User: The target is a fluoroacetyl-CoA-specific thioesterase-like domain-containing protein from Stackebrandtia.

Target sequence: MRDLTELDPTALQDVSGRVETIVTQADTAQSLGSGDVPVLGTPRVLALAEAAIVMSLTRRIPTTMTTVGTRVRLRHLAAVPLGRMVAARARLRGRDGNKLTFDISLVDGDNNLVADGEIERALVDRADFLTRLD

Starting minibinder: RKTEEEELEEFKEMVDDAVKALKKYKGMAEKAKSKRRLALIRFSVEGFAEQVESDGASFMEALEDSDSEETKEVKKAYEKLIKELEEFLEKLQ

Advisor: All structures and outcomes here are computed predictions of the binding interface, not measurements.

User: The binder's Met14 touches target Thr63, Ala21 grazes target Thr64, and Arg37 bonds to the target's Leu130 backbone and Asp134. With Met14 to Asn, Ala21 to Pro and Arg37 to Met, can the mutant out-bind the starting baseline?

Advisor: No, it is predicted to fall far short. No reliable complex emerges, so the new contacts are unknown. Proline may distort the first helix, and methionine cannot supply arginine's hydrogen bond or salt bridge, but the blame cannot be divided.

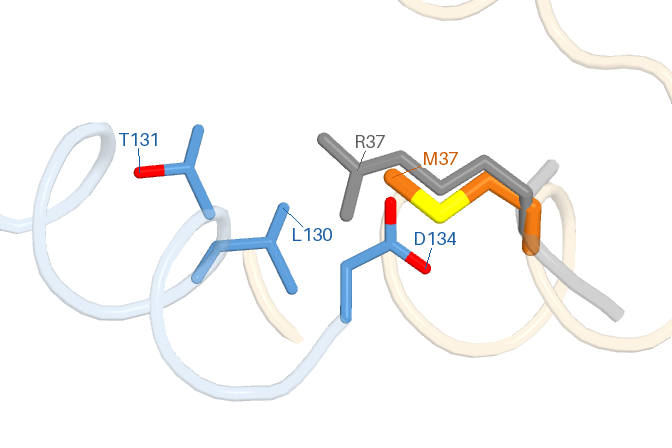
Arg37 to Met near target Leu130, Thr131 and Asp134, with the old side chain gray, the new one orange and target residues blue. In every panel, a dashed line is a polar contact in that particular model; the discussion ignores those that don't recur across predictions.

User: Phe48 and Gln51, in the binder's second helix, both rest against target Thr63 and Arg126. Is binding impaired by Phe48 to His and Gln51 to Glu?

Advisor: Yes, predicted binding is severely impaired, and the binder's placement becomes uncertain. Both mutations make this patch more polar, which may make it costlier to bury.

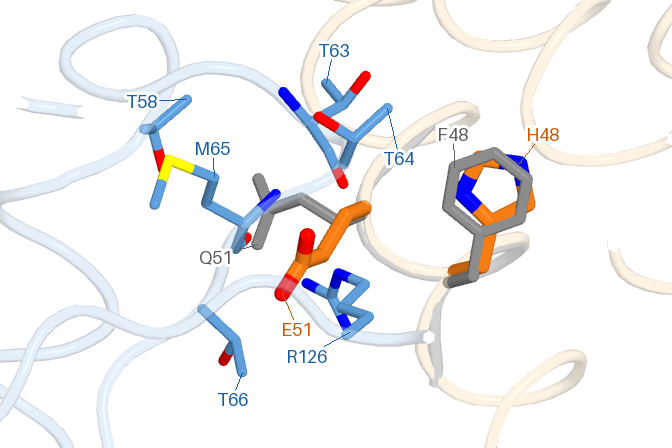
Phe48 to His and Gln51 to Glu, overlaid on the baseline pose near target Thr63, Thr64 and Arg126.

User: The binder's Arg1 has no lasting contact, Ala21 grazes target Thr64, and Ser58 hydrogen-bonds to target Arg59. Can you tell me whether Arg1 to His, Ala21 to Thr and Ser58 to Gln damage the interface?

Advisor: Yes, predicted binding suffers. His1 stays free, Thr21 skims target Met1 and Thr64, and Gln58 meets Arg59 without the hydrogen bond. Glutamine may offer little in exchange, or threonine may suit the helix less well than alanine.

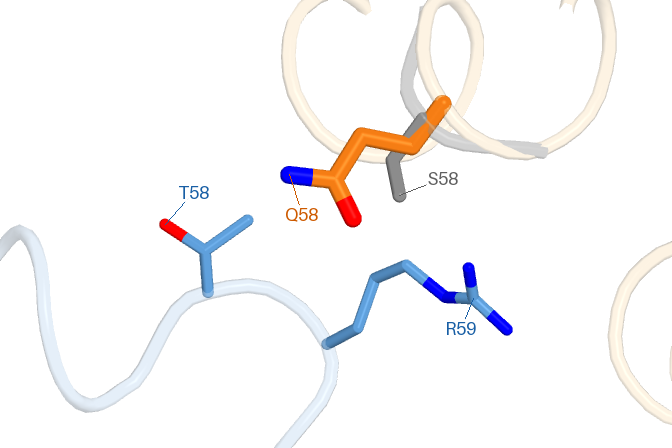
Ser58 to Gln beside target Thr58 and Arg59.

User: The binder's Glu13 forms a salt bridge with target Arg2, while Glu46 has no regular partner. Is the mutant with Glu13 to Lys and Glu46 to Ala a stronger binder?

Advisor: Yes, it is predicted to be stronger and becomes the baseline. Neither new residue engages the target. The binder's Asp17 also loses its bridge to Arg2, while its Val52 gains target Thr63. These contacts do not readily explain the gain, but they suggest Arg2 is dispensable.

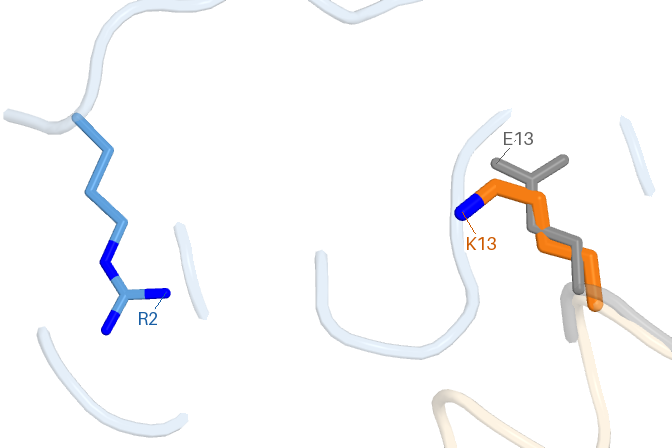
Glu13 to Lys near target Arg2.

User: The binder's Phe48 lies against target Thr63 and Arg126, and Ser58 bonds to target Arg59. Evaluate Phe48 to Met with Ser58 to Phe.

Advisor: The mutant is predicted to outperform the baseline and replaces it. Met48 contacts Thr64 and Arg126, and Phe58 lies along Arg59. The binder's Ala21 settles against Thr64 and its Lys24 pairs with target Asp128, while its Glu7 and Glu10 release Arg59. Flexible methionine may fit the patch better, and an aromatic ring suits arginine's long side chain; either could account for the gain.

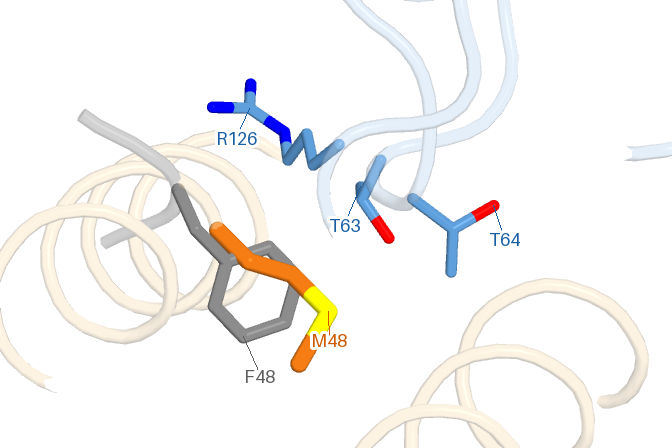
Phe48 to Met among target Thr63, Thr64 and Arg126.

User: The binder's Arg42 makes no stable contact, and Ser44 touches target Leu130. Can Arg42 to Ala with Ser44 to Phe out-bind the baseline?

Advisor: No, the prediction is a tie, so the baseline stays. Ala42 remains free, while Phe44 reaches Arg126, Phe129, Leu130 and Leu133 on the target's last helix. The ring suits that largely hydrophobic surface, but the binder's Ala21 loses target Thr64, possibly offsetting the benefit.

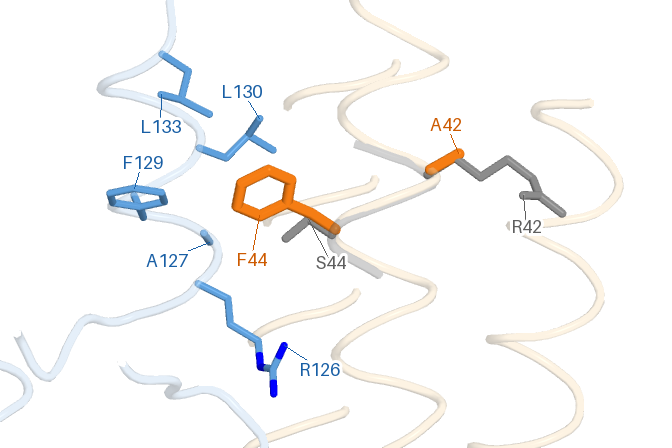
Ser44 to Phe and Arg42 to Ala, with target Arg126, Phe129, Leu130 and Leu133.

User: The binder's Tyr25 touches target Ala127, and Phe59 has no persistent target contact. Is binding impaired by Tyr25 to Phe and Phe59 to Ser?

Advisor: Yes, it is impaired in the prediction, and both are discarded. Phe25 spreads across target Arg126, Ala127 and Leu130, while Ser59 stays unengaged. The wider contact does not explain a loss. Perhaps removing the large ring at 59 weakens the binder's own packing.

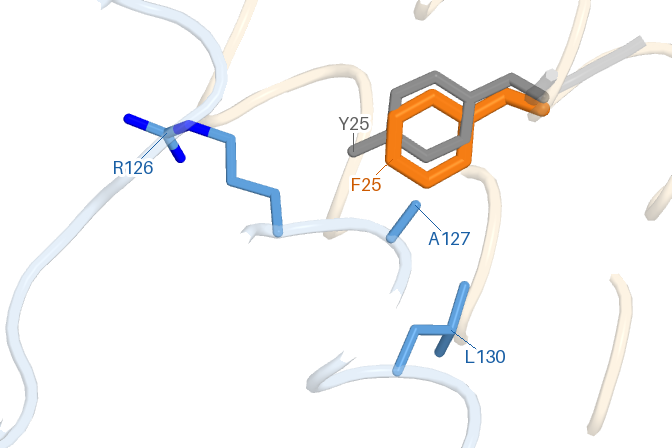
Tyr25 to Phe beside target Arg126, Ala127 and Leu130.

User: The binder's Arg37 holds the target's Leu130 backbone and Asp134, and Asp55 rests against target Arg59 and Thr63. Do Arg37 to Lys and Asp55 to Leu damage the interface?

Advisor: Yes, binding is expected to suffer. Lys37 keeps the Asp134 salt bridge but loses Leu130, hydrogen bond included, and Leu55 retains only Arg59. Arginine's branched tip can probably serve both partners better than lysine's amine, and leucine removes a negative charge beside Arg59. Either could matter.

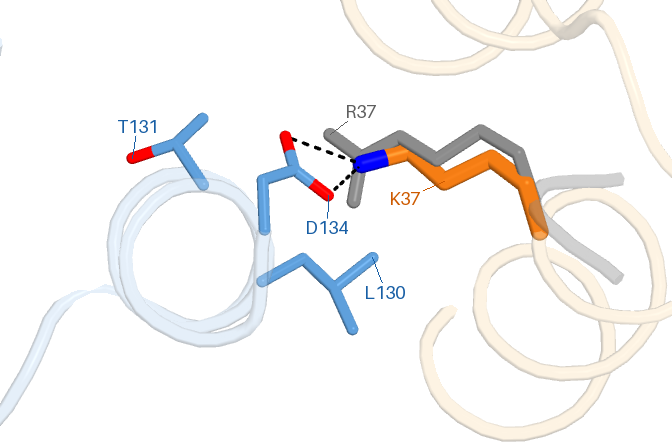
Arg37 to Lys near target Leu130, Thr131 and Asp134.

User: The binder's Met14 and Asp55 touch target Thr63, and Asp55 and Phe58 touch target Arg59. Does combining Met14 to Leu, Asp55 to Ser and Phe58 to Met give a stronger binder?

Advisor: No, it is predicted to be much weaker. Leu14 keeps Thr63 and Met58 meets target Thr58 and Arg59, but Ser55 only brushes this region. The binder's Ala21 and Ser44 lose their contacts, although its Glu7 and Glu10 regain Arg59. Replacing Asp55 again accompanies a loss, suggesting that its size and charge suit this spot, though neither mutant isolates it.

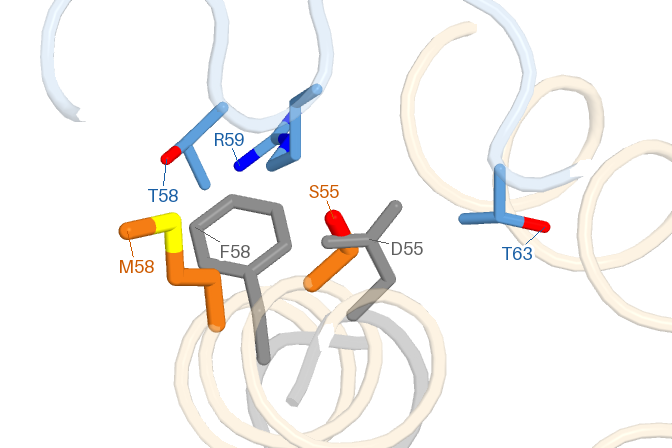
Asp55 to Ser and Phe58 to Met near target Thr58, Arg59 and Thr63.

User: The binder's Ser44 touches target Leu130, and Glu61 has no regular partner. Evaluate Ser44 to Phe with Glu61 to Ala.

Advisor: It is predicted to match the baseline and is not kept. Phe44 again covers target Arg126, Phe129, Leu130 and Leu133, and Ala61 stays free. The binder's Tyr25 and Ile41 gain Leu130, but its Met28 shifts from there to target Ala127, and Ala21 loses target Thr64. These exchanges may cancel out.

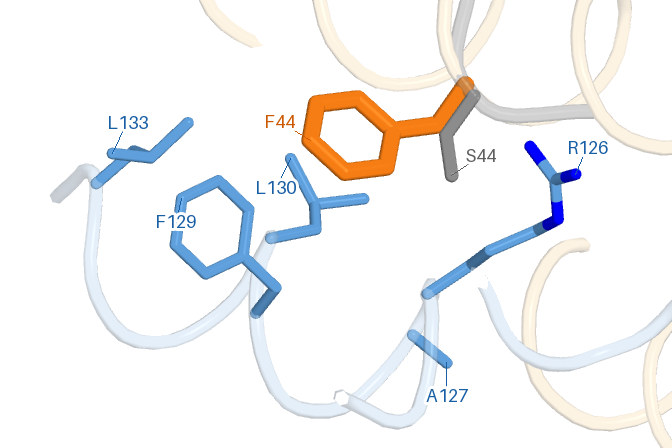
Ser44 to Phe against target Arg126, Phe129, Leu130 and Leu133.

User: In the binder's first helix, Asp17 grazes target Thr64, and Ala18 grazes target Thr63 and Thr64. Can Asp17 to Tyr with Ala18 to Gly out-bind the baseline?

Advisor: No, it falls far short in the prediction, with no trustworthy docking arrangement. Tyrosine may crowd the target's threonine loop, and glycine tends to destabilize helices, so even lightly touching positions may have little freedom.

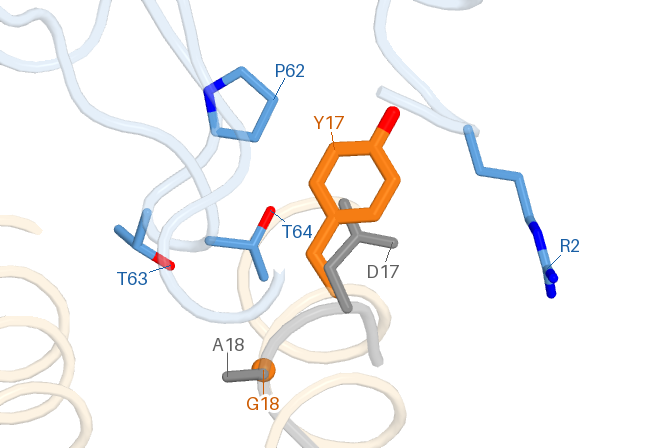
Asp17 to Tyr and Ala18 to Gly near target Arg2, Pro62, Thr63 and Thr64.

User: The binder's Ser44 sits against target Leu130, and Asp67 lies in a loop without target contacts. Is binding impaired by Ser44 to Phe and Asp67 to Gly?

Advisor: No, predicted binding is preserved, and the baseline stands. Phe44 covers the same patch as before, and Gly67 stays clear. This time the binder's Ala21 keeps target Thr64, so losing that contact cannot explain all these ties. The added coverage seems insufficient by itself.

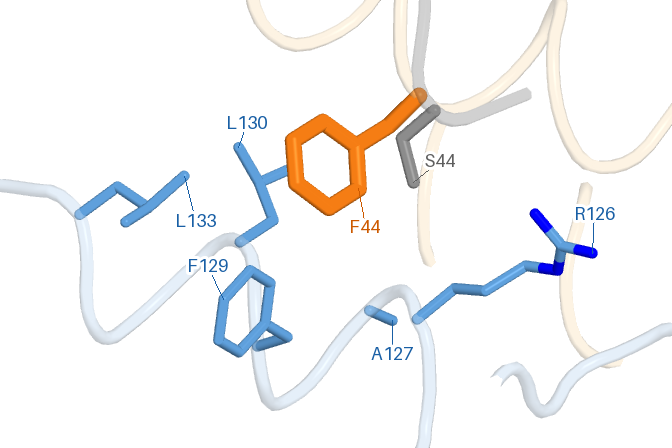
Ser44 to Phe facing target Arg126, Phe129, Leu130 and Leu133.

User: The binder's Tyr25, Ser44 and Gln51 touch target Ala127, Leu130 and Thr63, respectively. Can you tell me whether Tyr25 to Phe, Ser44 to Phe and Gln51 to Ala damage the interface?

Advisor: No, they are predicted to benefit binding, and all three enter the baseline. Both rings contact target Arg126 and Leu130, with Phe25 also on Ala127 and Phe44 on Phe129 and Leu133. Ala51 keeps Thr63, while the binder's Lys24 loses its bridge to target Asp128. The rings may work together, or the smaller alanine may let the surfaces settle more comfortably. No mutation can take sole credit.

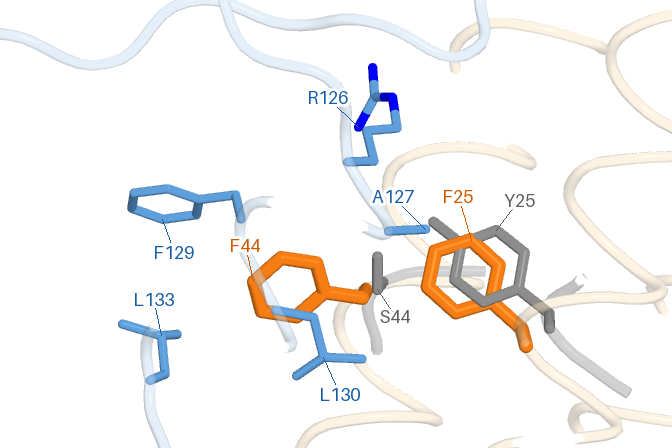
Tyr25 to Phe and Ser44 to Phe around target Arg126, Ala127, Phe129, Leu130 and Leu133.

User: The binder's Val19, Ser54 and Ser68 have no lasting target contacts. Is the mutant with Val19 to Ala, Ser54 to Ile and Ser68 to Thr a stronger binder?

Advisor: No, it is computed to be about equivalent and is set aside. Only Ile54 reaches the target, skimming its Thr58 and Arg59, while the binder's Ala21 loses target Thr64. Such glancing contact probably buries too little surface to help.

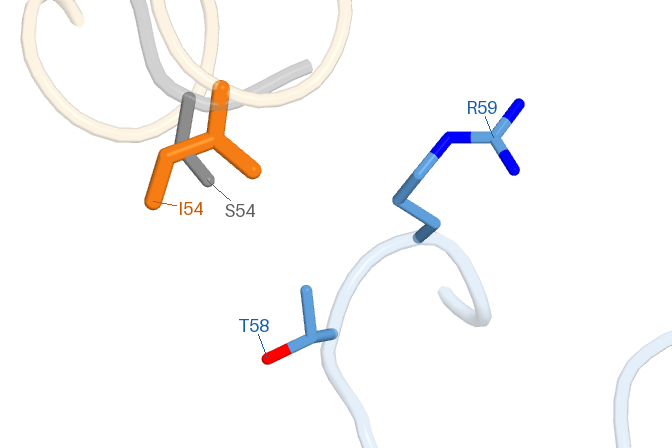
Ser54 to Ile near target Thr58 and Arg59.

User: Glu79 and Glu87 sit in the binder's third helix, without target contacts. Evaluate Glu79 to Lys with Glu87 to Lys.

Advisor: The mutant is expected to match the baseline, which stays. Neither lysine engages the target, so these charge reversals are probably too remote to matter.

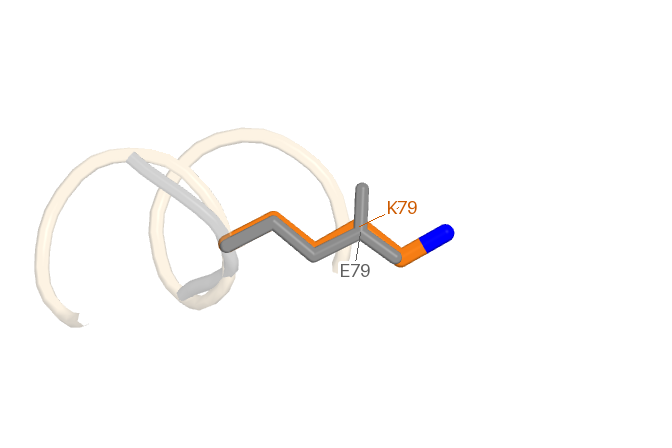
Glu79 to Lys, with no target residue close enough to show.

User: The binder's Phe25 contacts target Arg126, Ala127 and Leu130, and Phe58 contacts target Arg59. Can Phe25 to Tyr with Phe58 to Leu out-bind the baseline?

Advisor: No, they are predicted to tie, and neither mutation is kept. Tyr25 loses Arg126 but hydrogen-bonds to the Ala127 backbone. Leu58 keeps Arg59, which regains salt bridges to the binder's Glu7 and Glu10 and makes a backbone hydrogen bond with its Asp55. These polar contacts may simply compensate for lost packing.

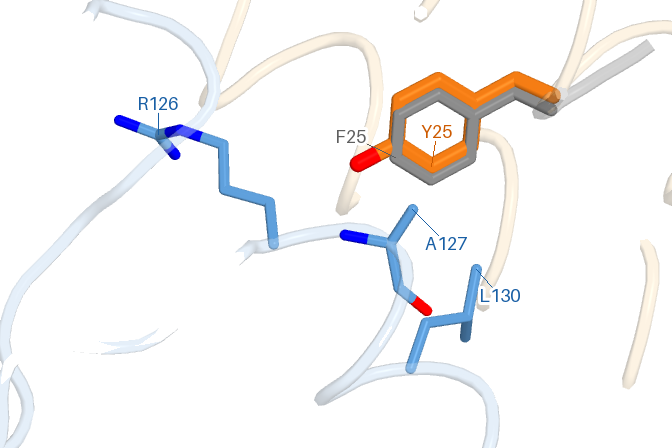
Phe25 to Tyr beside target Arg126, Ala127 and Leu130.

User: The binder's Met48 touches target Thr64 and Arg126, and Phe58 touches target Arg59. Is binding impaired by Met48 to Leu and Phe58 to Leu?

Advisor: No, it is preserved in the prediction, leaving the baseline unchanged. Leu48 meets target Thr63 and Arg126, and Leu58 meets target Thr58 and Arg59. The Glu7 and Glu10 bridges return, and the backbone of the binder's Gly47 bonds to Arg126. Both sites appear to accept more than one hydrophobic shape.

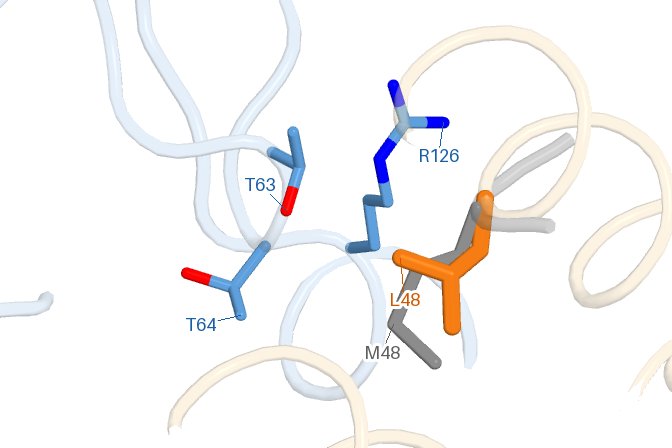
Met48 to Leu among target Thr63, Thr64 and Arg126.

User: Which design is best overall, and what does this target want?

Advisor: The best carries Glu13 to Lys, Tyr25 to Phe, Ser44 to Phe, Glu46 to Ala, Phe48 to Met, Gln51 to Ala and Ser58 to Phe. It is predicted to bind far better than the start, with a confidently modelled interface.

Final sequence: RKTEEEELEEFKKMVDDAVKALKKFKGMAEKAKSKRRLALIRFFVAGMAEAVESDGAFFMEALEDSDSEETKEVKKAYEKLIKELEEFLEKLQ

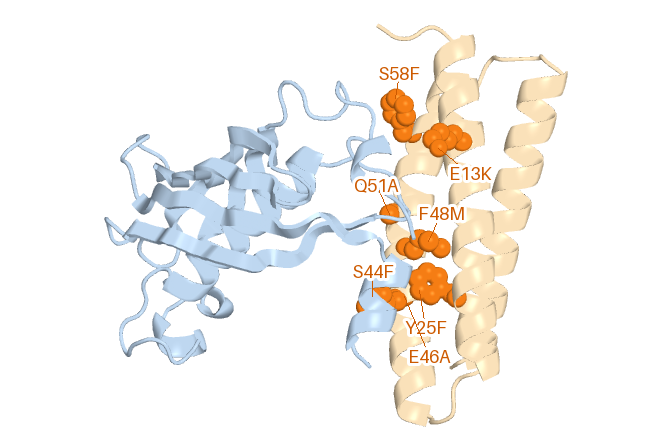
The final complex, with the target pale blue, the binder pale orange and side chains that differ from the start as orange spheres.

The predictions favor hydrophobic cover around target Leu130, supplied by the binder's Phe44, an aromatic residue at 25, Met28, Leu40 and Ile41. Arg37 secures the edge through the target's Leu130 backbone and Asp134.

Against target Thr63 and Thr64, they favor the binder's Met14, Val52, alanines at 21 and 51, and methionine or leucine at 48, which also reaches target Arg126. Beside target Arg59, they favor keeping Asp55 and placing phenylalanine or leucine at 58. Salt bridges to target Arg2, Arg59 and Asp128 appear optional.

Though seen only in combined mutants, the changes to avoid are proline or glycine in the binder's first helix, bulk at 17, histidine at 48 with glutamate at 51, and replacing its Arg37, Asp55 or Phe59.